# Shaping a nanobody against a putative pre-16S rRNA nuclease

Our target is a putative pre-16S rRNA nuclease from Synergistota.

Target sequence: MPRIICLDVGTVRIGVAVSDPLGMFAQGIAVWKAEGPWMDELERAFERYDTGCLLVGLPIREDGTIGPSAQRVQDVVKAIQRRFPMITVKYWDERYSTCTATGYLLEGNVSRRKRKQSVDKIAAAVILQSYMDAKGADRF

Starting nanobody, numbered sequentially along the chain: QLQLVESGGGLVQAGGSMRLSCAASRNVGNYPMGWHRQAPGKQRELVAKILNGYPSYADSVKGRFTISRDNTKNTVYLQMNSLKVEDTAVYYCAAFDAETERVYWGQGTQVTVSS

Predicted complex (target, then binder):
């Protein structure tokens, strides 16, 4: 199955998750500073996981409209596509990041304390897990 | 370095039950694990998965199949109830080691559901 890299694009930090090769679970792998060389980090992630599949969380308003937060994320994605024109990008509406995916990851974090995942890694992993549970990794 | 061995497959009538076992050659209590199946002429599909004692299922088997793990025996189980002819496939156990990025597959066990 293709690996999927997922970004939770914040104004200060970018949370990063990746799918496993079996398409079963998302795992948070990094937090990048938005003011740092995160484009270079993303390039290394595409190489490390041998993928061009990028999922990006989109913070759509509850009424389904695009607000300033979602527009900012879309502008960041345009910059990513200019840097990496051969990648496939999909958005995942963050309203679909349900209690089921959150509950699963939160309980996983409690039982896996030695890995010490940060909150920002967890947010990216929730987005990716929600996508995988809804669409399946093999349909990207 | 890790071997997975499935057992428990065979022939069963529709509506029947069967339990598959996947024995690991060492402790894998911290690995994501799952059952996949491949019917003739079809792609391998995820059926059930378990991490940290929390199971999840494909829609096609939800309510009929139960995945469980016994870490004292390094074994993962798939209890299959209310079996349908459409459940006929080779069933594969899989594990993922996120630290080494290694995927491990068993050889598979045949499940045949006759009507």
């Amino acid at each position: 199955m293709p690996r999927i890299i997922c970004l939770d694009v914040g104004t200060v930090r970018i949370g990063v998750a990746v799918s496993d090769p079996l398409g079963m679970f998302a795992q948070g792998i990094a937090v990048w500073k938005a003011e740092g060389p995160w484009m270079d980090e993303l390039e290394r992630a595409f190489e490390r996981y041998d993928t061009g599949c990028l999922l990006v969380g989109l913070p759509i308003r509850e009424d389904g409209t695009i607000g300033p937060s979602a527009q900012r994320v879309q502008d960041v994605v345009k910059a990513i596509q200019r840097r990496f024109p051969m990648i496939t990008v999909k958005y995942w509406d963050e309203r679909y990041s349900t209690c089921t995916a959150t509950g699963y990851l939160l309980e996983g974090n409690v039982s896996r304390r030695k890995r010490k995942q940060s909150v920002d890694k967890i947010a990216a992993a929730v987005i990716l897990q929600s996508y995988m549970d809804a669409k399946g990794a093999d349909r990207f | 370095q890790l071997q997975l061995v499935e057992s428990g497959g065979g022939l069963v009538q529709a509506g029947g039950s069967m339990r598959l076992s996947c024995a690991a050659s060492r402790n894998v209590g911290n690995y994501p694990m799952g059952w996949h199946r491949q019917a003739p002429g079809k792609q391998r599909e995820l059926v059930a998965k378990i991490l940290n004692g929390y199971p999840s299922y494909a829609d096609s088997v939800k309510g009929r199949f139960t995945i469980s793990r016994d870490n004292t025996k390094n074994t993962v189980y798939l209890q299959m109830n209310s079996l349908k002819v459409e459940d006929t496939a080779v069933y594969y156990c899989a594990a993922f080691d996120a630290e080494t990025e290694r995927v491990y597959w068993g050889q598979g066990t045949q499940v045949t559901v006759s009507s």

Every structure and every effect on binding here is a computational prediction, not a measurement.

## The loops around target F25

Swapping in L to Y at position 51, F to Y at position 96 and A to P at position 98 is predicted to make a stronger binder. In CDR2, Y51 keeps the leucine's contacts with target F25 and Y104. In CDR3, Y96 stays against target D20 and P21 and adds F25. P98 also reaches that ring, and its backbone hydrogen-bonds to target Q27, which alanine only grazed. Enclosing F25 more fully may explain the gain, though we cannot credit any single mutation. We carry all three forward as the current lead.

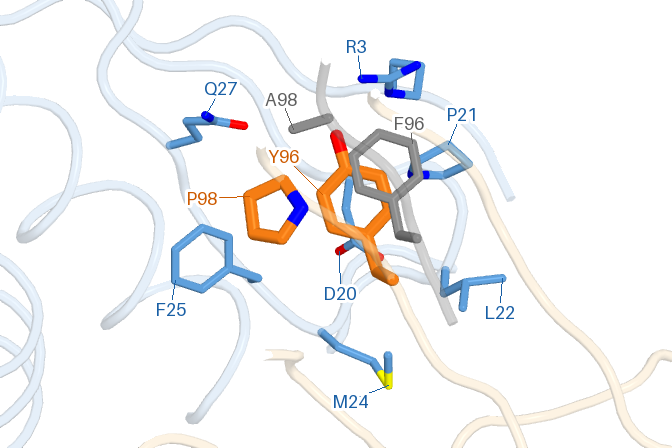
F to Y at position 96 and A to P at position 98 near target D20, P21, F25 and Q27, with old side chains gray, new ones orange and target residues blue. These views use one predicted model apiece and draw its polar contacts as dashes; the text counts only contacts that most of the models share.

The candidate with S to H at position 56 and V to M at position 103 is expected to be far less able to bind. In the lead, S56 brushes target D133, while V103 in CDR3 rests on target P21 and L22. Both replacements are larger and may crowd the interface, but there is no reliable pose to confirm that.

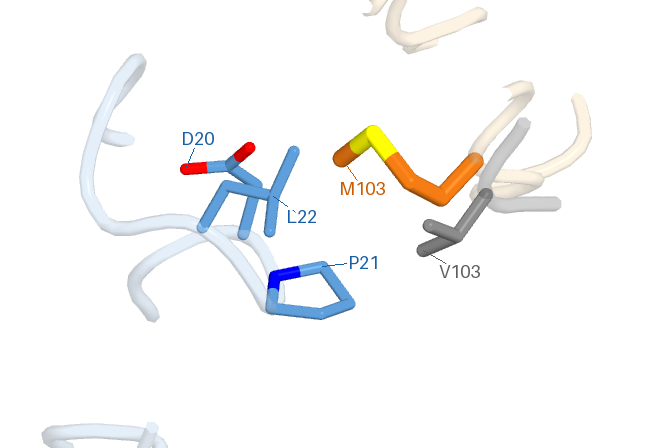
V to M at position 103, beside target D20, P21 and L22.

Consider P to H at position 32 with K to M at position 49. Predicted affinity falls far below the lead's. H32, in CDR1, keeps target F25 and adds a hydrogen bond to target D20. Methionine still touches target M24, but cannot make the lysine's hydrogen bond to that residue's backbone or its salt bridge to target D133. The binder shifts, and its P98 leaves F25. Losing the lysine's polar anchoring is one plausible cause.

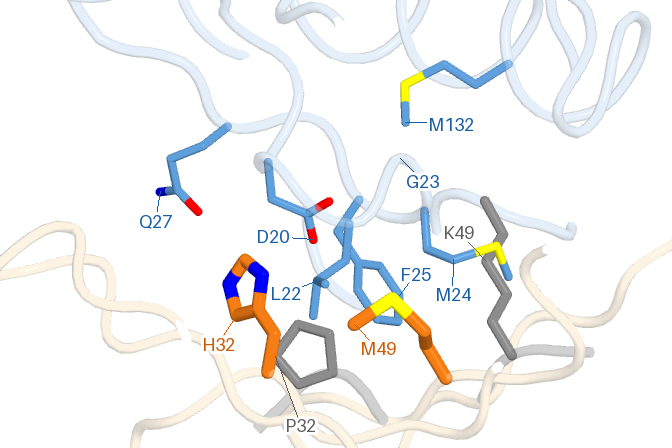
K to M at position 49 and P to H at position 32, near target D20, M24 and F25.

Next, G to R at position 34, Y to F at position 96 and E to S at position 101 give a candidate expected to bind much less tightly. No dependable complex emerges. Arginine may not fit where glycine sits close to target M24. We also remove the hydroxyl of binder Y96 and the charge that pairs binder E101 with target R48.

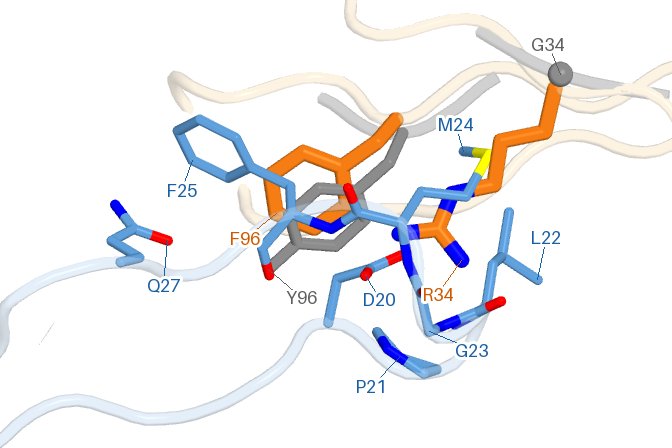
Y to F at position 96 and G to R at position 34, laid onto the lead's pose near target D20, M24 and F25.

Introducing P to R at position 32, N to W at position 52 and P to L at position 98 is predicted to leave a far weaker binder. Both prolines lie against target F25 in the lead, while N52 skims target Y104, E107 and G108. Bulkier residues could spoil the fit around F25, although this candidate's placement is too uncertain to tell.

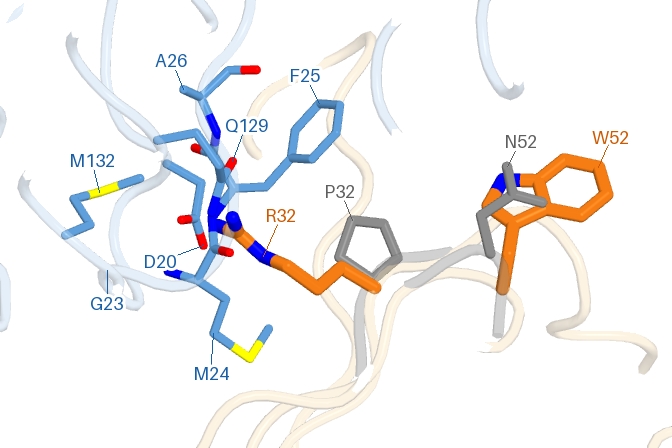
N to W at position 52 and P to R at position 32, laid onto the lead's pose near target M24, F25 and Q129.

## CDR2 and the target helices

The variant with Y to R at position 54 and V to Y at position 103 is modelled as less able to bind. Position 54 trades packing against target T100 and Y104 for a salt bridge to target D133, and Y103 adds hydrogen bonds to target D20 and the L22 backbone. But the pose moves: binder L46 loses target M24, binder Y96 loses target P21, and binder D59 approaches the like-charged target D138. The new polar bonds apparently do not repay those costs.

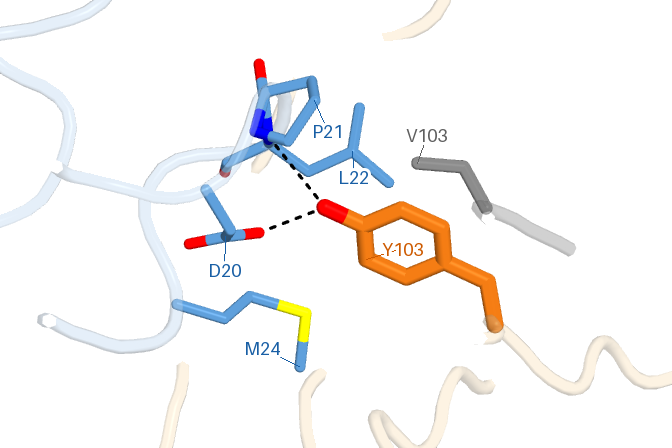
V to Y at position 103, beside target D20, P21 and L22.

Now take Y to W at position 51, N to H at position 52 and S to F at position 56. Computed affinity drops sharply, and no trustworthy pose remains. The lead's Y51 touches both target F25 and Y104, and tryptophan may be too large there, though either accompanying mutation could be responsible.

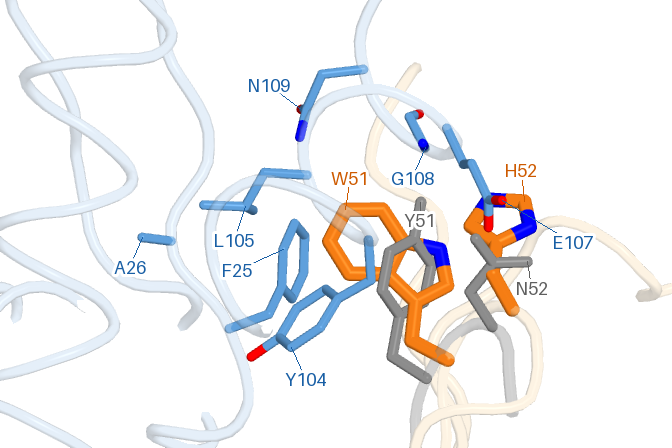
Y to W at position 51 and N to H at position 52, near target F25, Y104 and E107.

With N to Y at position 52, Y to S at position 54 and S to V at position 56, the nanobody is predicted to bind less tightly than the lead. Y52 only grazes target Y104, and V56 sets a nonpolar group against target D133. Serine gives up the ring's packing on target T100 and Y104, which may be the main cost.

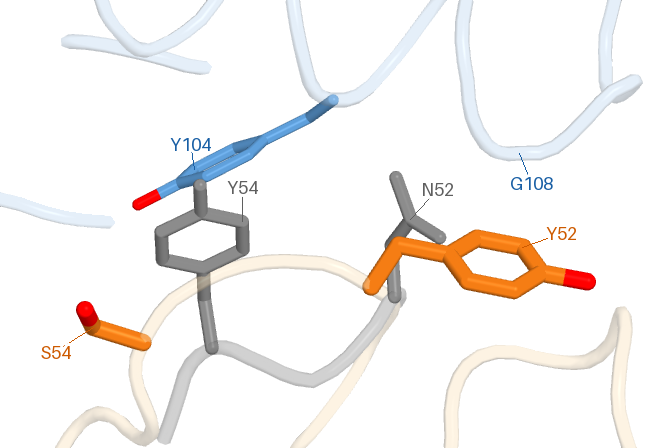
Y to S at position 54 and N to Y at position 52 near target Y104 and G108, with the old binder laid onto the new pose.

Swapping in Y to F at position 51, Y to R at position 96 and E to Y at position 101 is expected to weaken binding greatly. We lose a hydroxyl near target Y104, an aromatic ring against target P21 and F25, and the charge facing target R48. Without a credible pose, we cannot separate these effects.

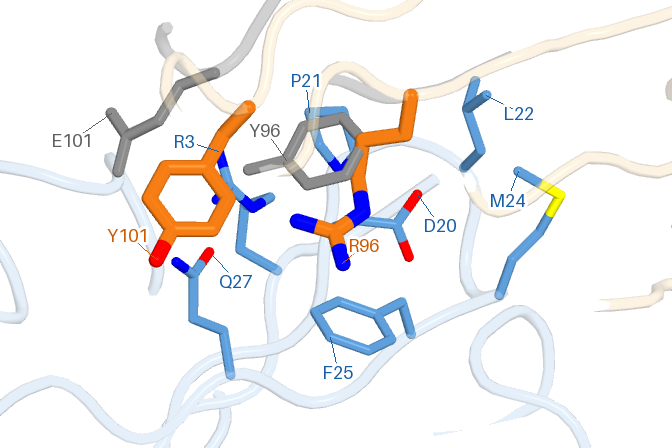
Y to R at position 96 and E to Y at position 101, laid onto the lead's pose near target R3, P21 and F25.

The candidate with Y to K at position 54 and S to G at position 56 is predicted to bind less well than the current lead. Lysine merely brushes target T98 and D133, and glycine makes no lasting contact. Again, the missing ring against target T100 and Y104 is a likely explanation.

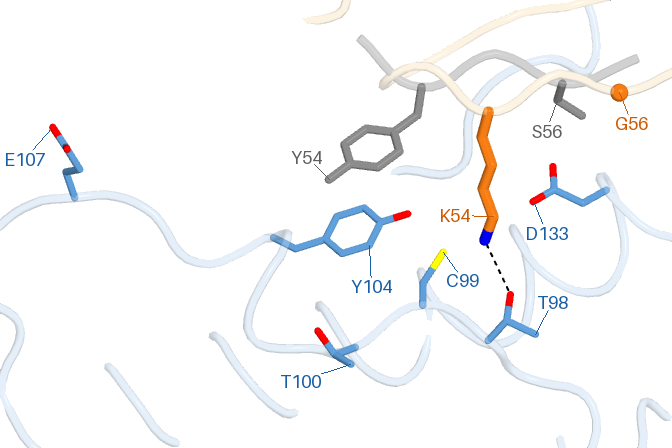
Y to K at position 54 and S to G at position 56, near target T98, T100, Y104 and D133.

Consider K to W at position 49 with Y to I at position 54. Predicted affinity is lower than the lead's. Tryptophan hydrogen-bonds to both the target M24 backbone and D133, but being neutral, it forms no salt bridge. Isoleucine finds no steady partner, suggesting that hydrophobicity alone is not enough at position 54.

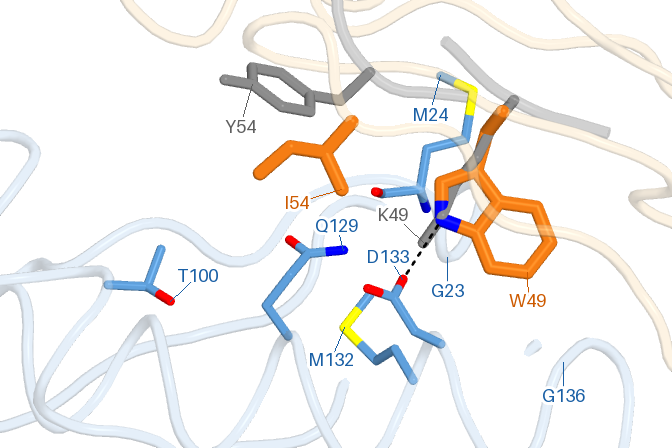
K to W at position 49 and Y to I at position 54, near target M24, T100 and D133.

## The charged rim

For G to S at position 34 with E to D at position 101, computed binding is about as tight as the lead's. S34 makes no stable contact, and the shorter acid pairs with target R3 instead of R48. As the pose shifts, binder Y96 and P98 lose target F25, while binder K49 moves its packing onto it and binder N52 hydrogen-bonds to the target Y104 backbone. These changes may cancel out. We keep the current lead.

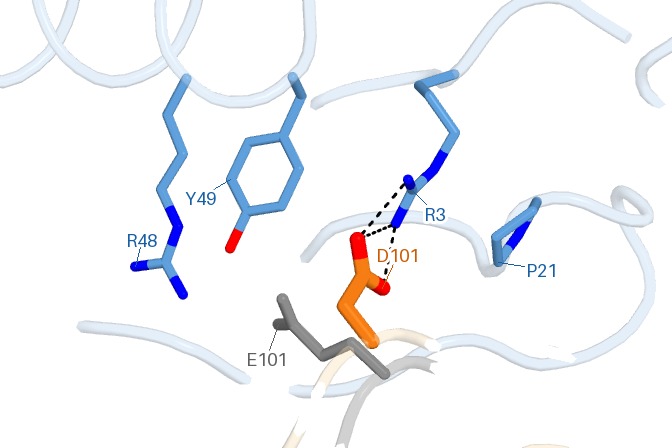
E to D at position 101, with target R3 and R48.

Bringing in N to Y at position 52 and E to D at position 99 yields a stronger predicted binder. Y52 now lies against target E107 and G108 and hydrogen-bonds to target S111. In CDR3, D99 forms a salt bridge with target R112, where glutamate had no steady partner. We saw Y52 make little contact when positions 54 and 56 changed with it, so its value may depend on its neighbours. Both mutations join the lead.

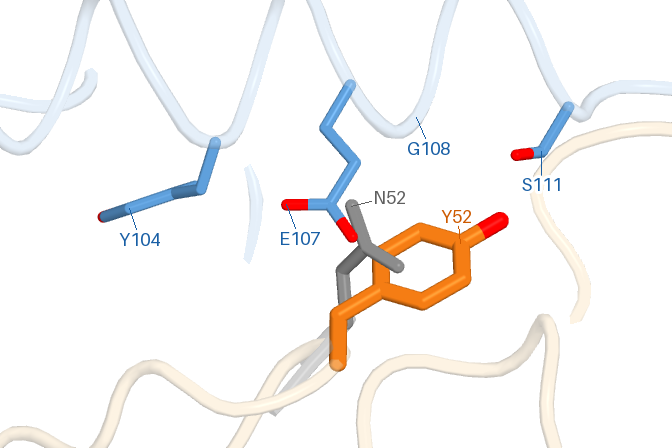
N to Y at position 52, beside target Y104, E107, G108 and S111.

## The hydrophobic loop from target P21 to F25

The variant with Y to A at position 51, Y to L at position 96 and V to L at position 103 is modelled as far less able to bind than this new lead. It cannot be placed reliably. Two rings that touch target F25 disappear together, plausibly weakening the core, while the side chain facing target P21 and L22 grows.

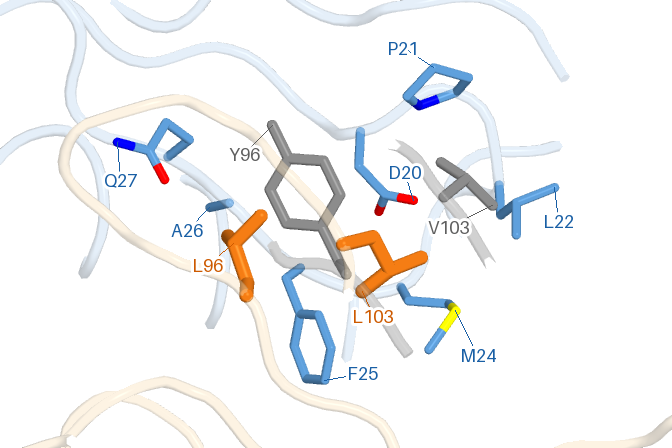
Y to L at position 96 and V to L at position 103, near target P21, L22 and F25.

Now take P to V at position 32 with V to A at position 103. Predicted affinity rises above the lead's. V32 keeps target F25 and adds M24, while A103 lets go of target P21 but keeps L22. A compact, branched hydrophobe seems to suit the nonpolar M24 and F25 pair, though the smaller alanine may also help. We keep both.

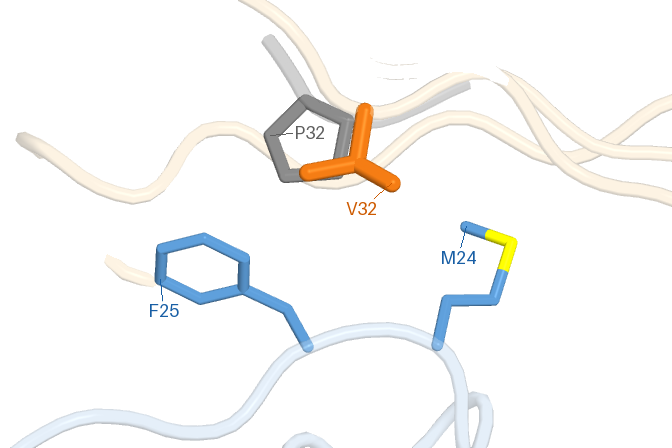
P to V at position 32, beside target M24 and F25.

## The whole interface

That candidate is our best overall, with a confidently modelled interface and far better predicted binding than the start. It carries V32, Y51, Y52, Y96, P98, D99 and A103.

Final sequence: QLQLVESGGGLVQAGGSMRLSCAASRNVGNYVMGWHRQAPGKQRELVAKIYYGYPSYADSVKGRFTISRDNTKNTVYLQMNSLKVEDTAVYYCAAYDPDTERAYWGQGTQVTVSS

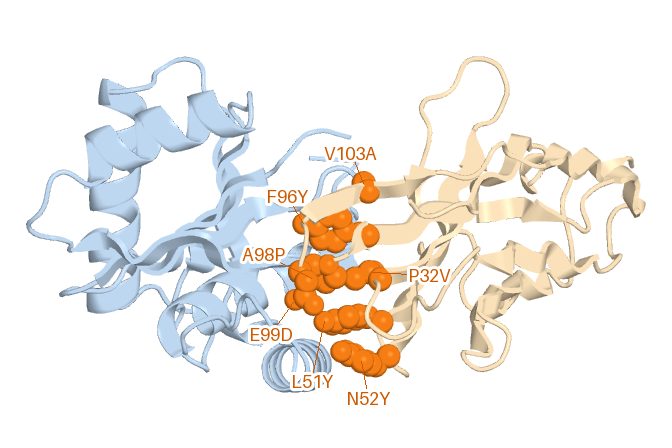
The final complex, with the target pale blue, the binder pale orange and side chains that differ from the start as orange spheres.

So what does this target want? The predictions favor close packing around its loop from D20 to F25. On the binder, that means tyrosines at 51 and 96, compact nonpolar residues at 32 and 98, and a small one at 103. Framework H36, L46 and W105 complete the cover of target L22 and M24.

Toward the helices, they favor binder K49, linking the target M24 backbone to D133, and tyrosines at 52 and 54 along target Y104 to G108. At the rim, they favor an aspartate at 99 facing target R112, while either acid appears tolerable at 101.

They disfavor candidates that neutralize binder position 49, remove the rings at 51, 54 or 96, or add bulk at 32 or 103. Because the mutations always come in groups, each of these preferences remains an inference.